# Nanobody variants against a helix and loop site on a PTS permease

The site on this PTS permease posed a mixed chemical problem. A helix exposed leucines and threonines among charged side chains, and the nearby loops carried both acidic and basic groups. A binder had to cover the nonpolar surface while leaving those charges with access to water or to a suitable partner.

Target sequence: MITLLRVDHRLLHGQVAFSWTQYVGADCILIANDSVPEDELRKTTIKLAKPPSVKLVIKNINDAIEAIKSGVTDKYNLFIVVESVNDAWRIACAIGEIKSINLGGIKAKEGSKNISKAINLLPTEIEQLQQLVGKGVEVEIRQVPNDRKQLFTECV

Starting nanobody (VHH) sequence: QVQLVESGGGLVQAGGSLRLSCAASGFLDGIENMAWFRRAPGKEREFVAAIFRSGRGTFYTDSVKGRFTISRDHAKNTVSLQMNSLRPEDTAVYYCAASESTSRTGYRKTYWGQGTRVTVSA

Computed backbone of the complex, before any changes:
Amino acid sequence: MITLLRVDHRLLHGQVAFSWTQYVGADCILIANDSVPEDELRKTTIKLAKPPSVKLVIKNINDAIEAIKSGVTDKYNLFIVVESVNDAWRIACAIGEIKSINLGGIKAKEGSKNISKAINLLPTEIEQLQQLVGKGVEVEIRQVPNDRKQLFTECV
Amino acid sequence: QVQLVESGGGLVQAGGSLRLSCAASGFLDGIENMAWFRRAPGKEREFVAAIFRSGRGTFYTDSVKGRFTISRDHAKNTVSLQMNSLRPEDTAVYYCAASESTSRTGYRKTYWGQGTRVTVSA
């Protein structure tokens, strides 16, 4: 079962990895990213950040979608982490079971607007998230589980 | 352009020490993590040590724990690897690697140095 889809520009790091994994009750973390599977340094640093006793899987976006659709992940409490809104949108459009997306950290970039403390969105990213909200997906903003949940729709 | 330049490799007898250095230049967005990897003759490249951006700490592969120390100078964007009690099994080409903090295009990139050769004779 998919417990959460989180957007974090740092993917898996530090105490954020431990707190979210525990909070959602995950026994498997899926890092879905088109460049990390072939990047020795990024793959190594993500593996070093993994909570103990939790399975870690690293796949490109298409392979992640295929694995979920095939049912091979159904036996896990699956926590999915992506680097960008576009990657979350790609997965959420393909996987109808995704009901909630957490925006954890999205860095400012040219043309983006700050919509919350750690969340900076391009107009195209806002449109993608609004489309998902229109399909009944909750889009919420929290850096850590103890933060008050803030809805994306309240910030736009 | 982004460049990583290693130095400090050489020939040393078993039990000896070497200090490797890696200077990073051209990083517009800063550096997130830095690491050392090595490739021994006839083997795949393997992780040796990493140092994460502020507040994170250091990590080592089991075979070098207690003998190697990684350190970083944030002001100069350099990473060093102090290698003590060297063994013939440490013979390899040592590569510096660094990742950007954030890419303006949305893609975080990893950069590699050319490598510096370390030979440990019996």

Every structure and binding outcome described here came from computation, and none from experiment. Residues are numbered sequentially along each chain, not by an antibody scheme.

In the starting model, the binder's framework residues Phe37, Phe47 and Trp112 lay against target Glu40, Leu41 and Thr44, and binder Arg45 formed a salt bridge with target Glu40. The binding loops, CDR1 to CDR3, extended this surface. Glu32 of CDR1 paired with target Arg10, Phe52 and Phe59 of CDR2 covered target Leu48, and Thr110 of CDR3 hydrogen-bonded to target Asp39. Each trial applied script-chosen swaps to the current lead, the highest-ranked design at that point.

## CDR3 between the target helix and loops

Trial 1 changed binder serine 99 to phenylalanine, and the result was a large predicted loss. Ser99 had only grazed target Leu41, and with phenylalanine there the binder could not be placed reliably on the target. The rigid ring may have been too bulky for the space beside the helix. The starting design remained the current lead.

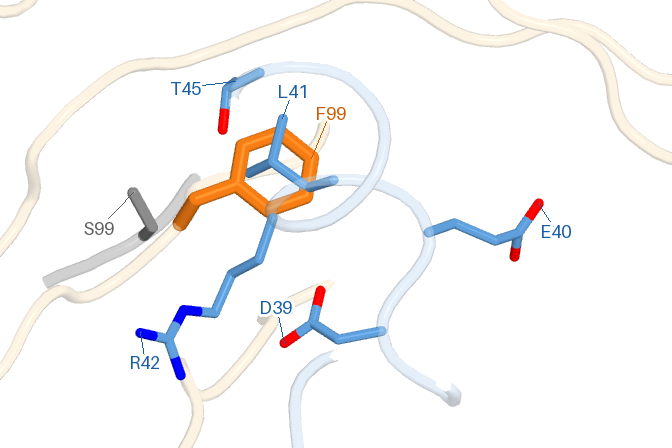
Binder serine 99 to phenylalanine, overlaid on the earlier pose, with the old side chain gray, the new one orange and target residues, including Leu41, Arg42 and Thr45, blue. Each close-up shows one of several predicted models, with close polar atoms joined by dashes; the discussion ignores those that don't recur across predictions.

Trial 2 combined serine 101 to threonine with arginine 108 to asparagine, and the variant ranked higher. Binder Arg108 had hydrogen-bonded to the backbone of target His9, but its positive charge sat near that of target Arg42. The neutral Asn108 rested against Arg42 and made a backbone hydrogen bond to target Glu83, which binder Tyr107 now also contacted. Ser101 had lacked a stable partner, whereas Thr101 took over the contact with target Lys107 from binder Thr102. Relief of charge repulsion was a plausible cause, although neither swap was tested alone. Both were carried forward.

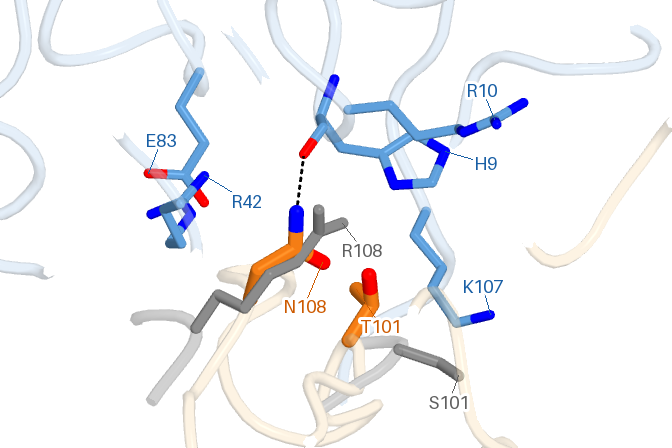
Binder arginine 108 to asparagine and serine 101 to threonine, with target His9, Arg10, Arg42, Glu83 and Lys107.

In trial 3, serine 99 to leucine gave a predicted gain. Where serine had just reached target Leu41, leucine fitted against target Leu41, Arg42 and Thr45. Binder Asn33 exchanged its packing against target Thr45 for a hydrogen bond, and binder Asn108 gained a hydrogen bond to target Glu83, although binder Thr101 left target Lys107. Leucine probably filled a nonpolar space that serine left open, with a shape that fitted more easily than a phenylalanine ring. The swap was kept.

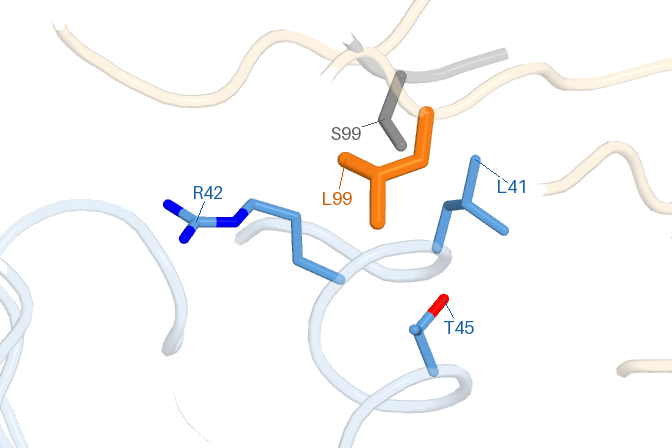
Binder serine 99 to leucine, with target Leu41, Arg42 and Thr45.

Trial 4, arginine 104 to glutamine, was predicted to be helpful. Arg104 had made no lasting contact, while the backbone of Gln104 hydrogen-bonded to the backbone of target Ala108. Binder Thr102 also settled against target Arg10, and binder Asn108 bonded to target Lys107. Because the bond to Ala108 used main-chain atoms, the side chain's effect was probably indirect, perhaps through the removal of positive charge near a lysine-bearing target loop. This variant became the current lead.

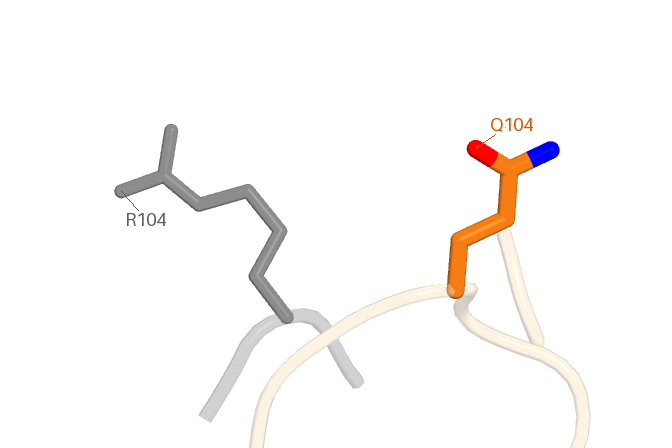
Binder arginine 104 to glutamine, with the old binder overlaid on the new pose and no target residue near enough to be drawn.

## CDR3 side chains and the edge of CDR2

Trial 5 paired arginine 56 to aspartate in CDR2 with threonine 102 to glycine in CDR3, and it ranked lower. Arg56 had hydrogen-bonded to the backbone of target Leu48, but aspartate found no stable partner. Gly102 gave up threonine's contact with target Arg10 and only brushed target Lys107. Binder Asn108 also lost hydrogen bonds to target Glu83 and Lys107. Either swap could have contributed, and the pair was set aside.

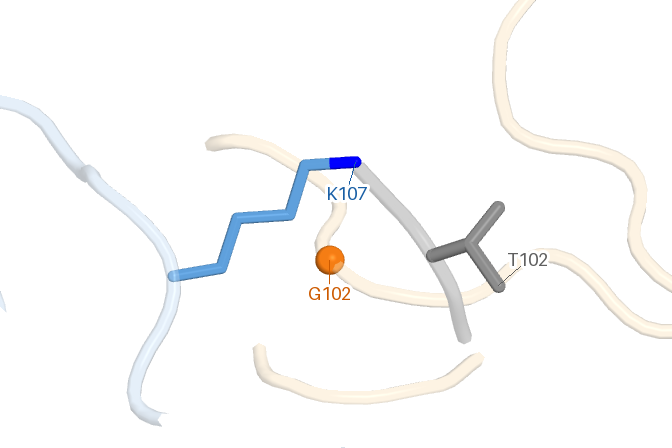
Binder threonine 102 to glycine beside target Lys107, with the old binder overlaid on the new pose.

Trial 6 made the swap of threonine 102 to glycine alone, which was expected to hurt. The contact with target Arg10 again disappeared, as did the links from binder Gly106, Tyr107 and Asn108 to target Ala108, Lys109 and Lys107, respectively. In this background, glycine may have loosened the hold of CDR3 on the target loop. It was enough to lower the rank without Asp56, whose own effect stayed uncertain. The current lead was unchanged.

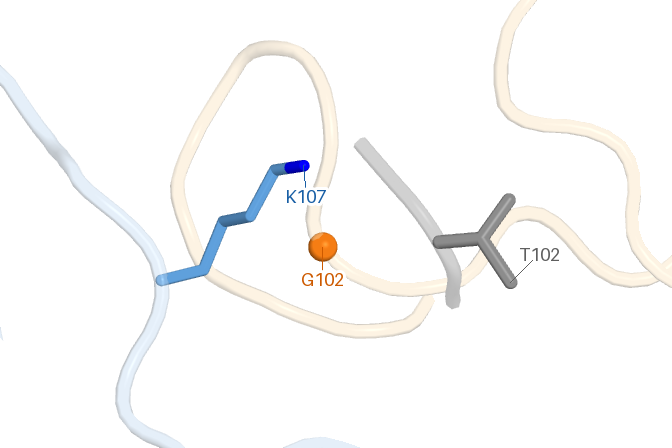
Binder threonine 102 to glycine as a single swap, with target Lys107 and the old binder overlaid on the new pose.

Trial 7 changed leucine 99 to glycine and tyrosine 107 to leucine, for a large predicted loss. Gly99 kept only a marginal contact with target Leu41 in place of leucine's broad fit against the helix. Binder Leu107 did not retain the tyrosine's contact with target Lys109, and other links between CDR3 and the target loops lapsed. Emptying the space at position 99 was a likely cost in light of trial 3, but the two effects could not be separated. Neither swap was kept.

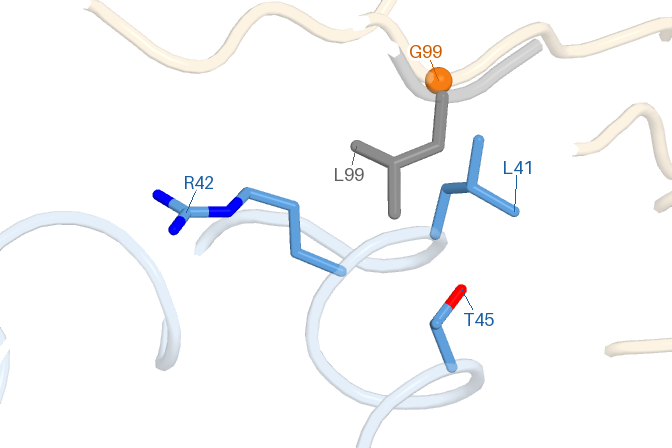
Binder leucine 99 to glycine, with target Leu41, Arg42 and Thr45.

In trial 8, glutamate 100 to aspartate together with threonine 102 to glycine ranked higher. Glu100 had lightly touched target Lys107, and the shorter Asp100 had no regular contact. Gly102 once more traded target Arg10 for a faint contact with target Lys107, and hydrogen bonds to target Ala108 and Lys107 were lost. The contacts did not explain the gain. Since Gly102 alone had lowered the rank of the same lead, Asp100 made the difference in this pairing, possibly by altering the loop's preferred shape. Both swaps entered the current lead.

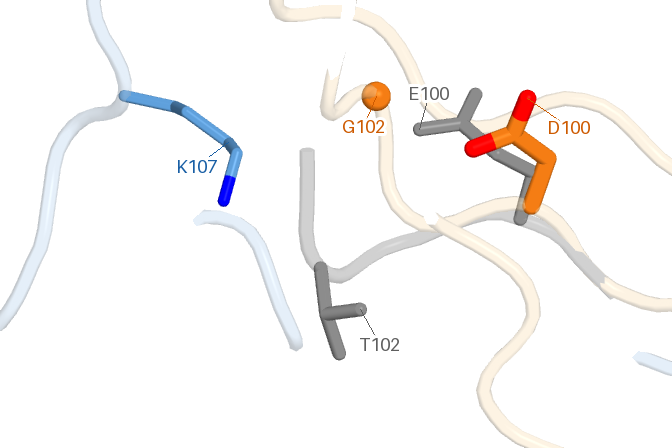
Binder glutamate 100 to aspartate and threonine 102 to glycine near target Lys107, with the old binder overlaid on the new pose.

## CDR2 and CDR3 across the site

Trial 9, phenylalanine 52 to asparagine, was predicted to be very harmful. The CDR2 ring had covered target Thr45 and Leu48, whereas asparagine held no consistent contact. Farther along the interface, binder Arg45 lost its salt bridge with target Glu40, and binder Thr110 lost its hydrogen bond to target Asp39. A small polar amide was probably a poor replacement for a broad nonpolar face on this part of the helix. Phe52 was retained.

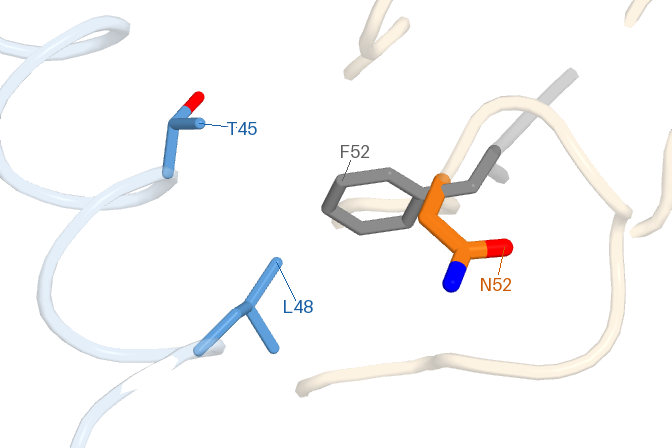
Binder phenylalanine 52 to asparagine, with target Thr45 and Leu48.

Trial 10 changed glycine 106 to tryptophan and ranked far lower. Binder Gly106 had skimmed target Lys107, Ala108 and Lys109. Tryptophan lay against Lys109, but binder Tyr107 lost its own contact with that residue. The large ring may have displaced its neighbor, or the loop may have needed a backbone conformation that glycine adopts most easily. The swap was dropped.

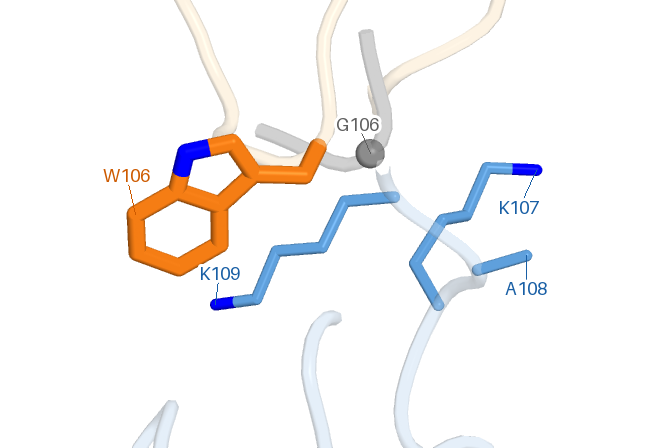
Binder glycine 106 to tryptophan, with target Lys107, Ala108 and Lys109.

Arginine 56 to aspartate and alanine 97 to isoleucine, combined in trial 11, produced a large predicted loss. In the current lead, binder Arg56 had lain at the fringe of target Gly14, Leu48 and Ala49, and binder Ala97 had just reached target Leu41. The variant gave no dependable bound arrangement. Asp56 had still allowed one in trial 5, which suggested crowding by the branched isoleucine, but the backgrounds differed and that swap was never isolated. Both were discarded.

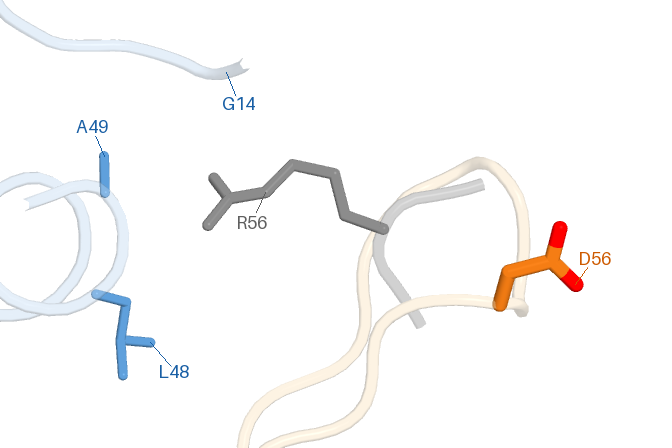
Binder arginine 56 to aspartate, overlaid on the earlier pose, with target Gly14, Leu48 and Ala49.

In trial 12, phenylalanine 52 to serine was expected to hurt severely. Serine lost the ring's contact with target Thr45 and scarcely reached target Leu48, and the binder shifted. Binder Phe59 moved from target Leu48 to Thr44, and the salt bridge between binder Arg45 and target Glu40 broke. Together with trial 9, this suggested that the ring helped to hold the whole binder in register along the helix. The current lead stood.

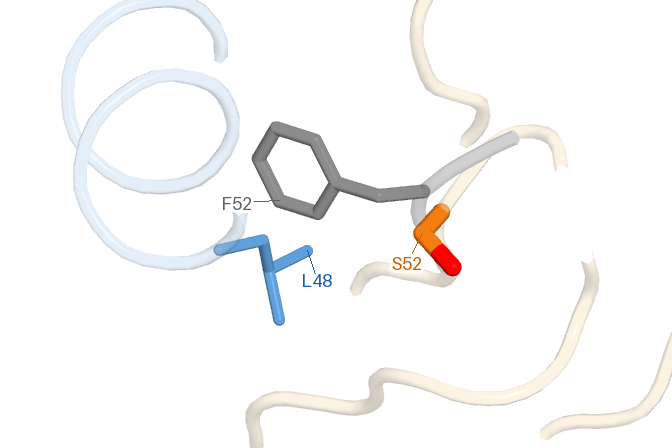
Binder phenylalanine 52 to serine beside target Leu48, with the old binder overlaid on the new pose.

## Binder positions near target Leu41 and the Lys107 loop

Trial 13 changed glycine 102 to alanine, a predicted loss. Both residues made only glancing contact with target Lys107, so the contacts offered no explanation. Side-chain size gave no simple rule either, because the larger threonine had outranked glycine when position 100 was glutamate. Gly102 stayed.

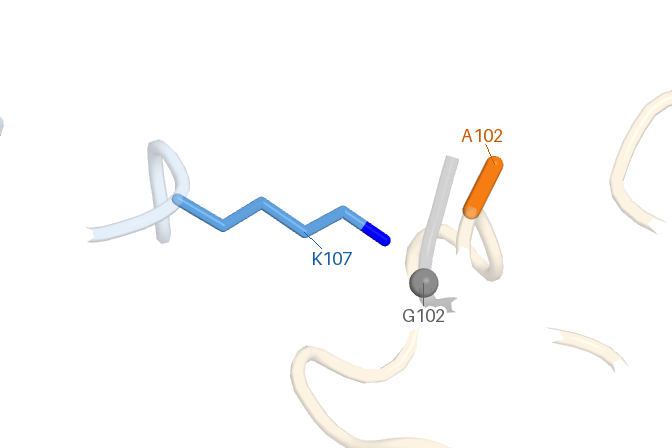
Binder glycine 102 to alanine, with target Lys107.

Trial 14 combined alanine 35 to valine in CDR1 with glycine 106 to alanine, and the design ranked far lower. Val35 met target Leu41 more fully than alanine had, and binder Ala97 also closed against that leucine. However, binder Ala106 lost glycine's light contacts with the target loop, and binder Thr110 lost its hydrogen bond to target Asp39. Added packing thus did not ensure a higher rank. Crowding around Leu41 and a restricted CDR3 backbone were both possible causes, and neither swap was adopted.

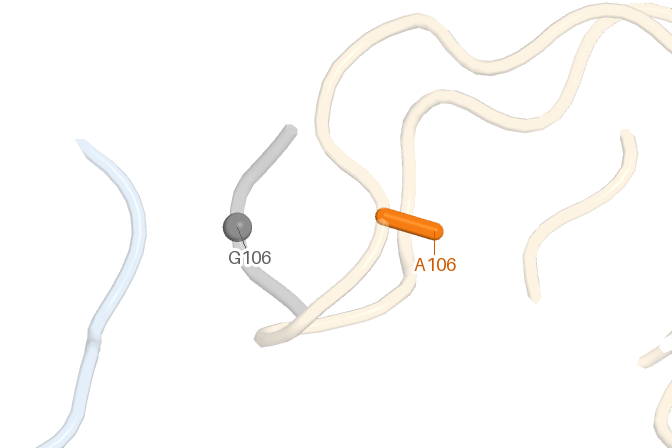
Binder glycine 106 to alanine, with the old binder overlaid on the new pose and no target residue within drawing range.

Trial 15 changed alanine 97 to tyrosine and threonine 105 to leucine, a pair predicted to be strongly harmful. Binder Ala97 had made slight contact with target Leu41, as had binder Thr105 with target Ala108 and Lys109. The variant's placement was too uncertain for new contacts to be read. As in trial 11, a larger residue at position 97 may have lacked room, although Leu105 could also have been responsible. The current lead was kept.

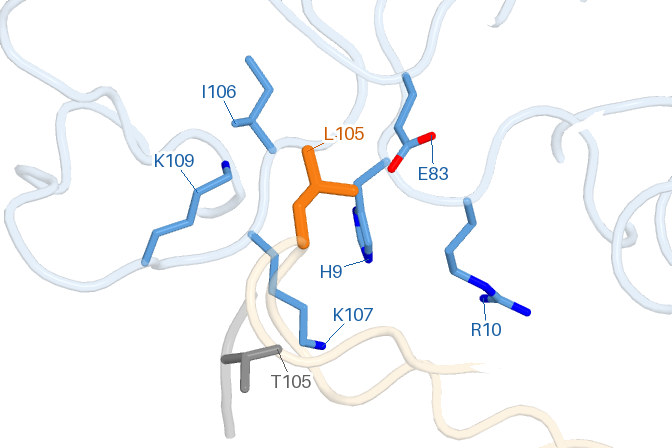
Binder threonine 105 to leucine, overlaid on the earlier pose, with target residues including Arg10, Glu83, Lys107 and Lys109.

## The whole interface

The design from trial 8 was the best overall. It ranked far higher than the start, and its interface was predicted with confidence. It differed from the starting binder in carrying Leu99, Asp100, Thr101, Gly102, Gln104 and Asn108, all in CDR3.

Final sequence: QVQLVESGGGLVQAGGSLRLSCAASGFLDGIENMAWFRRAPGKEREFVAAIFRSGRGTFYTDSVKGRFTISRDHAKNTVSLQMNSLRPEDTAVYYCAALDTGSQTGYNKTYWGQGTRVTVSA

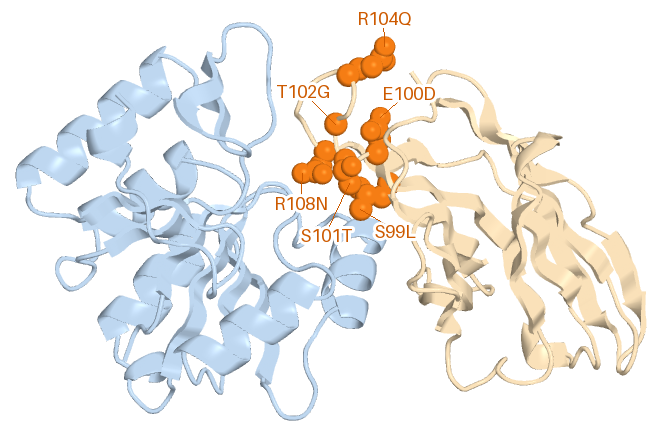
The final complex, with the target pale blue, the binder pale orange and the side chains that differ from the start as orange spheres.

The predictions favored a binder that covered the target helix with well-fitted nonpolar side chains: leucine at 99 against target Leu41, Arg42 and Thr45, and phenylalanine at 52 over target Thr45 and Leu48. Binder Phe37, Phe47, Phe59 and Trp112 completed that surface, while binder Glu32, Arg45 and Thr110 supplied polar partners for target Arg10, Glu40 and Asp39, respectively. These supporting positions were never varied.

Toward the target's basic loops, the higher-ranked designs carried neutral amides in place of arginine at binder positions 104 and 108, and they kept glycine at 106 and tyrosine at 107. The evidence for 107 and 108 came only from paired swaps, and glycine at 102 was favored only alongside aspartate at 100. The predictions argued against small polar residues at 52, phenylalanine or very small residues at 99 and tryptophan at 106. Less certainly, they also disfavored enlarging binder Ala35 or Ala97 beside target Leu41, where light contact did not appear to mean spare room.